User: The target is an ATP-binding protein from Betaproteobacteria.

Target sequence: MNPPEFERFQGNAQDRGVLFYYAGAFSPPVIAAAADSLKTRLATEDASGPAKRKLFSTFVEMAQNILHYAADTPAADGSPPAPHGAIAVGREDDPGSTGHYWIVCRNPVDQAYVERLACKLDAVRAMSLEQIKQSYREQLRNAEHARTDTISRGAGLGLLTIARDACAPLEYSFTPTTDPSGRTTLFYVKACI

Starting minibinder: GREELERAYARLRRQLADIERRHPSLRVRYAISDRSVFVEVDIDPDSDSDSDSDSDSDSERARRRREAIFLAILRRVYGYLDRVAAAR

Here is the predicted structure of the unmutated complex.
């Protein structure tokens, strides 16, 4: 984003209640530092303790999803993979919403993974809260005992955690990037808290 | 109070400007206030990521260096936010 575009983005986002925005590379140490920055920003926010904890944990899970999906997705133009993405947190201003906050993440993914991601998200969206809690407990037990499960790389405990804490089913979309090859698409997911 | 936060923000700006000066391949965009935090860190397309090291160890070293720079930026932002929280 060039400097004039960034200034317009920032001004519009502040008017729409954006509290936190990070865009750049994702790695475990970077995620930890960004999460600490978010936690500190939320300390000055007039929100309940449970809401702050849910926002923080949702941020961490979304950041880890960027890390896992971006690490398995080739970077554009044949460059070495670089897990890049954006996460934003803001206040909900829709009076019809049941939540008071939102958190979104956005990152490019390989087109080949879109159907698998959509299937996992649709399955989670179809679950009741009680089904989400039960699935979470079952997967947690399996992770402690079986060690054979590859689900941990995908929509495993991370998506269940996000969905459990959300006040509504997760919203997601895939939109074309400017990449003329069509090899990547832009993945977006939003949680209401 | 407010005067202390303004001095802390000015210090943050100087620290981030120093990081950018030392690493011209990075572009850092930020706007940090008591109401919001916006940070964007990007790699300049003209950077020497194409310096064509024939060694995987050189690629890994370059990646670790970029990570350290990102962490240095985020730690400075975190330090400022701590002061904002303490001042409230």
């Amino acid at each position: 984003m060039n400097p004039p575009e960034f200034e317009r983005f920032q001004g519009n986002a502040q008017d729409r209640g954006v509290l936190f925005y990070y865009a750049g590379a994702f790695s475990p140490p970077v995620i930890a530092a960004a999460a600490d920055s978010l936690k500190t920003r939320l300390a000055t926010e007039d929100a309940s303790g449970p809401a702050k904890r849910k926002l923080f944990s949702t941020f961490v899970e979304m950041a880890q999803n960027i890390l896992h999906y971006a690490a398995d997705t080739p970077a554009a133009d044949g460059s070495p993979p670089a897990p890049h993405g954006a996460i934003a947190v803001g206040r909900e201003d829709d009076p019809g919403s049941t939540g008071h906050y939102w958190i979104v993440c956005r990152n490019p993914v390989d087109q080949a993974y879109v159907e698998r991601l959509a299937c996992k998200l649709d399955a989670v969206r179809a679950m009741s809260l009680e089904q989400i809690k039960q699935s979470y407990r079952e997967q947690l037990r399996n992770a402690e005992h079986a060690r054979t499960d590859t689900i941990s790389r995908g929509a495993g405990l991370g998506l269940l955690t996000i969905a459990r804490d959300a006040c509504a089913p997760l919203e997601y979309s895939f939109t074309p990037t400017t990449d003329p090859s069509g090899r990547t698409t832009l993945f977006y997911v939003k949680a209401c808290i | 109070g407010r005067e202390e936060l303004e001095r802390a923000y000015a210090r943050l700006r100087r620290q981030l400007a120093d990081i950018e000066r030392r690493h011209p391949s990075l572009r850092v965009r930020y706007a940090i206030s008591d109401r919001s935090v916006f940070v964007e860190v990007d790699i300049d397309p003209d950077s020497d990521s194409d310096s064509d090291s024939d060694s995987d160890s050189d690629s890994e070293r370059a990646r670790r260096r970029r990570e350290a720079i990102f962490l240095a930026i985020l730690r400075r932002v975190y330090g400022y936010l701590d002061r904002v929280a303490a001042a409230r």

All structures and outcomes discussed here are computed predictions, not laboratory measurements.

Is the binder worse after changing L to K at position 74?

Model: Yes, it is predicted to bind worse. The change puts a charge in place of a hydrophobic side chain in the binder's second helix. Neither version is placed reliably on the target, so contacts cannot explain the loss.

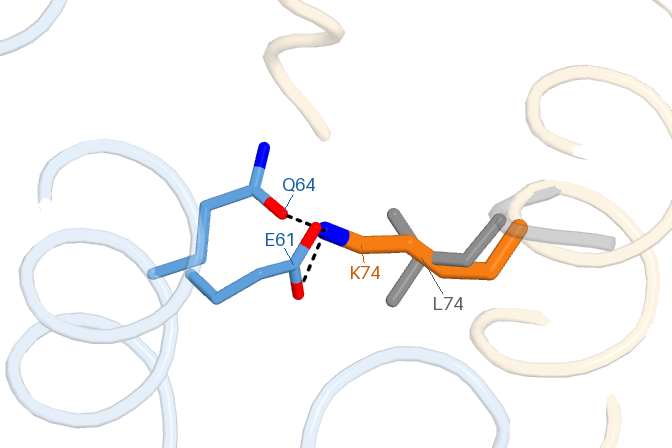
L to K at position 74, with the old binder overlaid on the new pose, the old side chain gray, the new one orange, and target E61 and Q64 blue. These views use one predicted model apiece and draw its polar contacts as dashes; the text counts only contacts that most of the models share.

User: Does changing R to S at position 35, along with V to N at position 39, reduce binding?

Model: Yes, predicted binding drops. A binder loop loses a positive charge and the second strand gains a polar group. With no dependable pose before or after, neither change can be singled out.

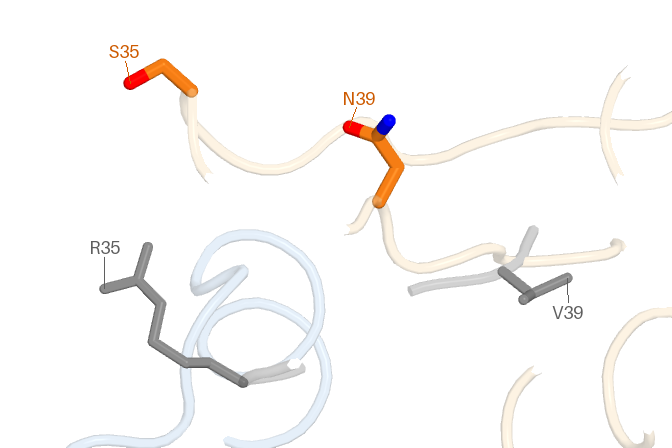
R to S at position 35 and V to N at position 39, with the old binder overlaid on the new pose.

User: What is the expected outcome of E to M at position 67?

Model: Binding is likely impaired. The second helix trades an acid for a flexible hydrophobic side chain, but the binder's placement is too uncertain to suggest a cause.

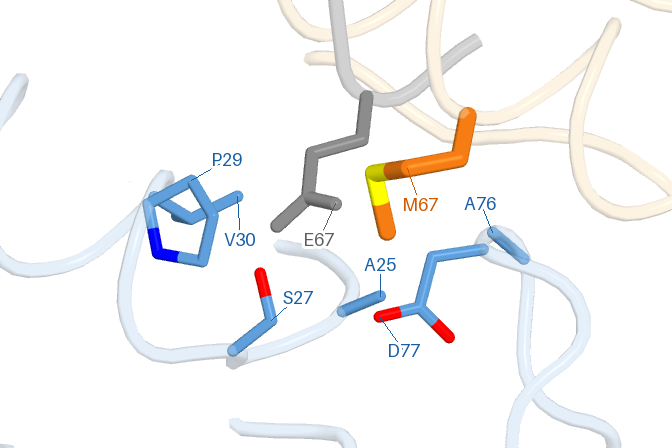
E to M at position 67, with target A25, S27, P29, V30, A76 and D77.

User: Is the binder worse with R to V at position 29?

Model: Yes, it is modelled to bind worse. Valine generally suits a strand such as this, the binder's first, but neither version docks convincingly and the reason stays open. The starting sequence remains the working design.

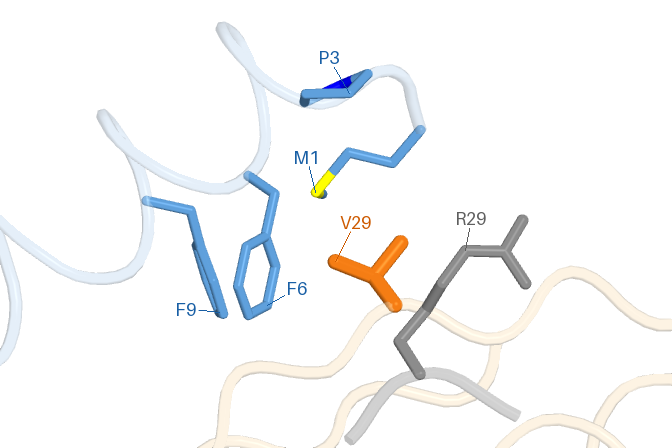
R to V at position 29, with target M1, P3, F6 and F9.

User: Does V to L at position 39 reduce binding?

Model: No, it greatly increases predicted binding. The previously unsettled binder now takes a defined position. L39, in its second strand, forms backbone hydrogen bonds with the backbone of target Y21 and A23, and rests against target Y22.

Valine has the same backbone groups, so the gain plausibly comes from leucine's longer side chain fitting against the aromatic ring and steadying the paired strands. This becomes the working design.

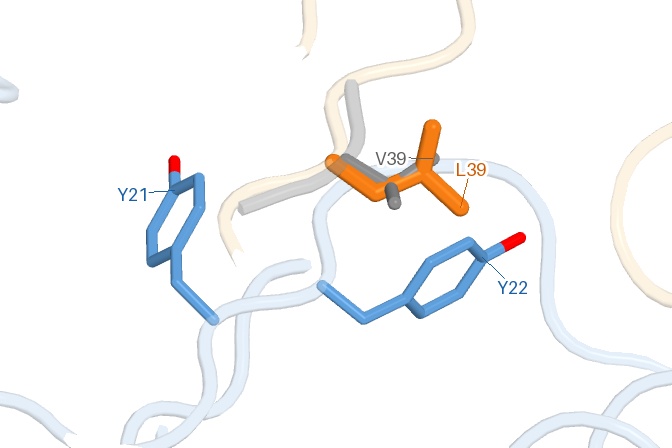
V to L at position 39, with target Y21 and Y22.

User: What should I expect from Y to N at position 30?

Model: Binding is likely to be severely impaired. Y30, in the first strand, only grazes target F6, yet with asparagine the binder has no reliable placement. So light a contact hardly explains that, and the ring may instead support the binder's own fold.

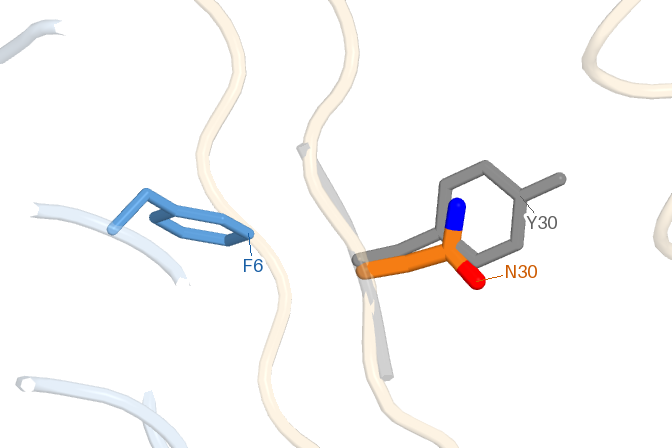
Y to N at position 30, with target F6.

User: Is the binder worse after R to K at position 29 and S to Q at position 49?

Model: Yes, it is predicted to bind worse. Binder R29 lies against target P3 and F6, whereas K29 keeps no lasting contact. Loop position 49 makes none in either form. Binder F38 also loses its packing against target Q10, Q14 and V18. Lysine preserves the charge, so arginine's reach and flat end may matter, though the paired change prevents a firm attribution.

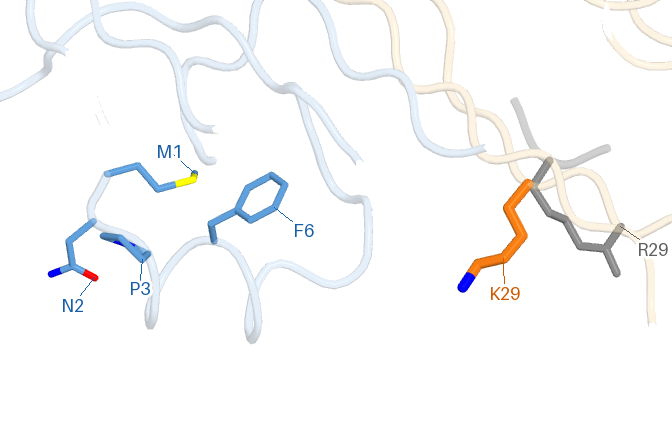
R to K at position 29, with target M1, N2, P3 and F6.

User: Does D to L at position 34 weaken binding?

Model: Yes, predicted binding falls sharply. D34, in a binder loop, just brushes target R41, and with leucine the pose becomes uncertain. Aspartate may favor the turn between the strands or complement the nearby positive charge.

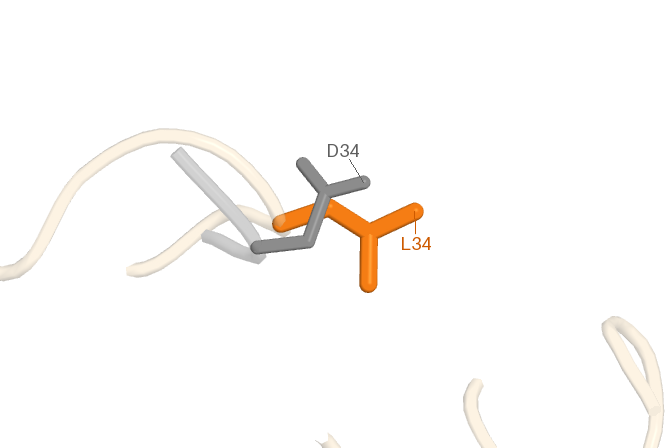
D to L at position 34.

User: What is the outlook for R to V at position 35?

Model: Binding is likely much weaker than in the working design. The backbone of binder R35 hydrogen-bonds to target R41, while the valine version finds no dependable pose. Valine's branching close to the backbone might distort this loop.

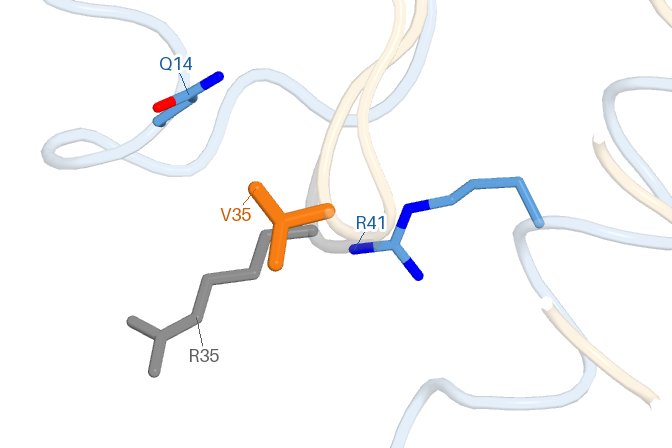
R to V at position 35, with target Q14 and R41.

User: Is the binder worse with F to D at position 38 and E to V at position 67?

Model: Yes, it is predicted to bind far worse. F38, in the second strand, nestles among target F9, Q10, A13, Q14, V18 and Y21. Binder E67 hydrogen-bonds to target S27 and leans on P29. After the changes, the binder cannot be placed with confidence. An acid in a largely nonpolar patch is probably costly, and valine lacks a hydrogen-bonding side chain, so either or both could be responsible.

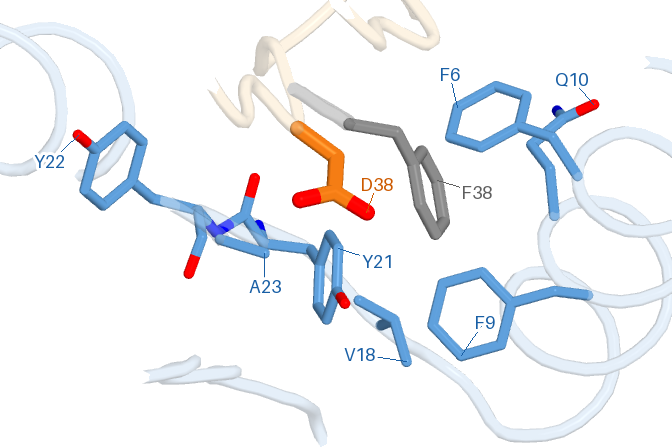
F to D at position 38, overlaid on the earlier pose, with target F6, F9, Q10, V18, Y21, Y22 and A23.

User: Does R to A at position 35 reduce binding?

Model: Yes, the predicted reduction is large. The pose in which binder R35 bonds to target R41 again gives way to an uncertain one. Alanine is unbranched, so branching alone cannot explain this position. Arginine's length or charge may help, in a way its backbone contact does not reveal.

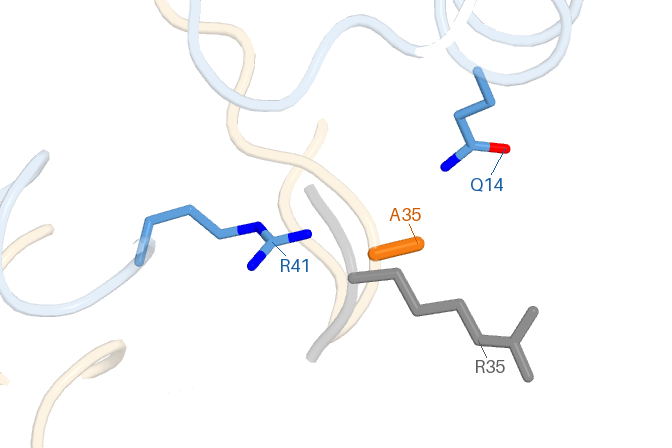
R to A at position 35, with target Q14 and R41.

User: What is expected from V to Y at position 41 with R to W at position 63?

Model: Binding is likely to be greatly impaired. Binder V41 pairs backbone to backbone with target A23, and R63, in the second helix, lightly touches target P80. The new design has no trustworthy pose. Bulky rings could crowd the strand pairing or the helix, but their effects cannot be separated.

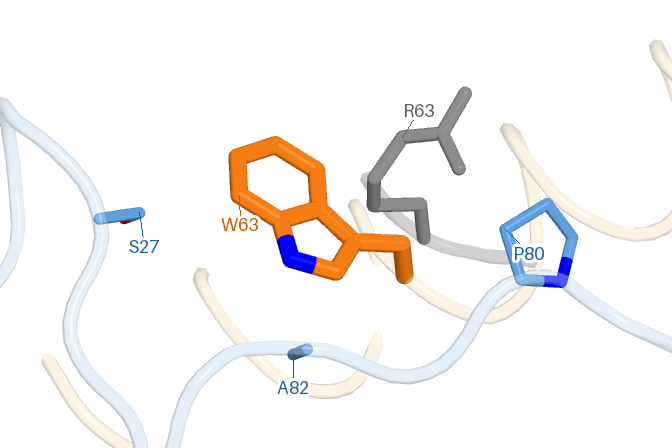
R to W at position 63, overlaid on the earlier pose, with target S27, P80 and A82.

User: Is the binder worse after V to F at position 37?

Model: Yes, it is modelled to bind much worse. V37, in the second strand, pairs its backbone with target L19 and Y21 and sits against F20 and R41. With phenylalanine, no clear pose remains. The ring is probably too large to let the strands meet.

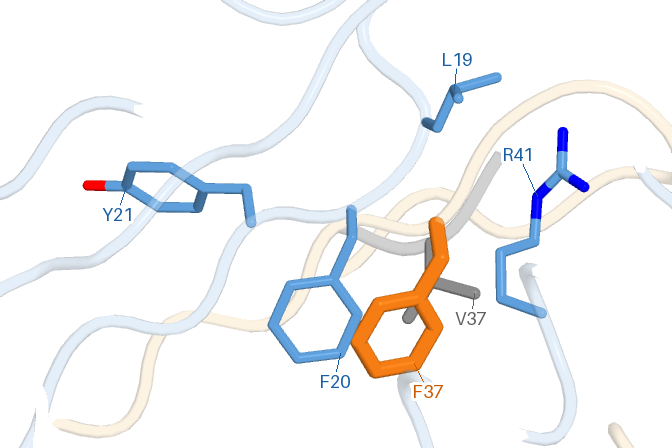
V to F at position 37, with target L19, F20, Y21 and R41.

User: Does L to V at position 26 reduce binding?

Model: No, predicted binding increases. Neither residue keeps a steady hold on the target, so contacts do not explain the gain. Valine's preference for strands may stabilize the binder's first strand. The working design now carries V26 as well as L39.

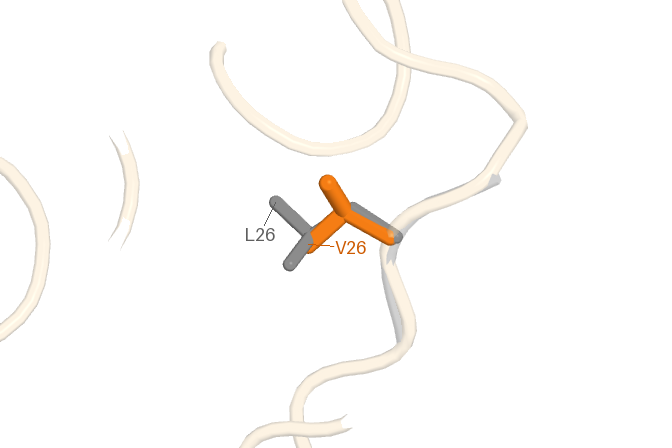
L to V at position 26.

User: What is the expected outcome of F to N at position 70 with L to A at position 81?

Model: Binding is likely improved. Both positions lie in the second helix. Binder F70 rests on target G24 and A25, whereas N70 hydrogen-bonds to target Y22. Binder L81 presses on target S37 and T40, whereas A81 hydrogen-bonds through its backbone to target R41.

Elsewhere, the backbones of binder S33 and D34 take over from R35 in bonding to target R41, and binder Y78 gains packing against target F20. Binder F38 loses contact with target Q14, and binder E40 loses its hydrogen bond to the backbone of target M1. Smaller side chains may let the helix settle more snugly, though neither change can take the credit alone. Both are kept.

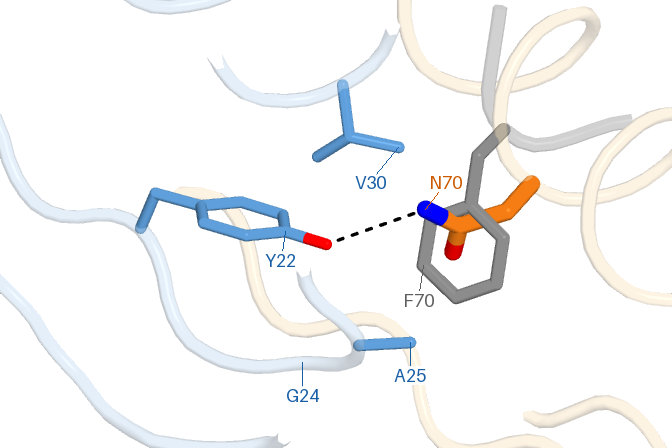
F to N at position 70, with target Y22, G24, A25 and V30.

User: Which design is best overall?

Model: The one combining V26, L39, N70 and A81. It is predicted to bind far better than the start, with a confidently modelled interface.

Its sequence: GREELERAYARLRRQLADIERRHPSVRVRYAISDRSVFLEVDIDPDSDSDSDSDSDSDSERARRRREAINLAILRRVYGYADRVAAAR

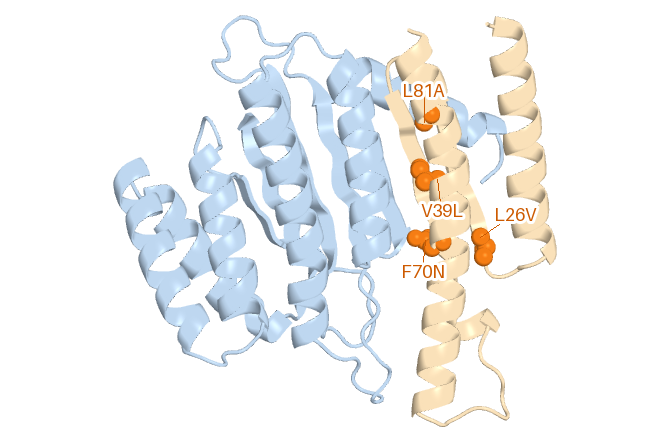
The whole complex, with the target pale blue, the binder pale orange, and side chains that differ from the start as orange spheres.

User: What does this target want from a binder?

Model: The predictions favor a strand whose positions 37, 39 and 41 pair with the backbone of target L19, Y21 and A23. Compact valine suits 37 and the longer leucine suits 39. The best design also keeps V41, an aromatic F38 against target F6, F9 and Y21, and R29 against target M1 and F6.

Alongside, the binder's helix lays L71, L74 and Y78 over the nonpolar surface of target F20, Y22, P29, V30, A33 and A34. Polar E67, N70 and D82 on the binder hydrogen-bond to target S27, Y22 and S37, respectively, while the binder's backbone at 33, 34 and the small A81 engages target R41.

The predictions argue against a bulky ring at 37, lysine at 74, and the tested replacements of binder Y30, D34 and R35, despite their modest contacts. An acid at 38 and large rings at 41 and 63 are also suspect, though that evidence comes only from paired changes.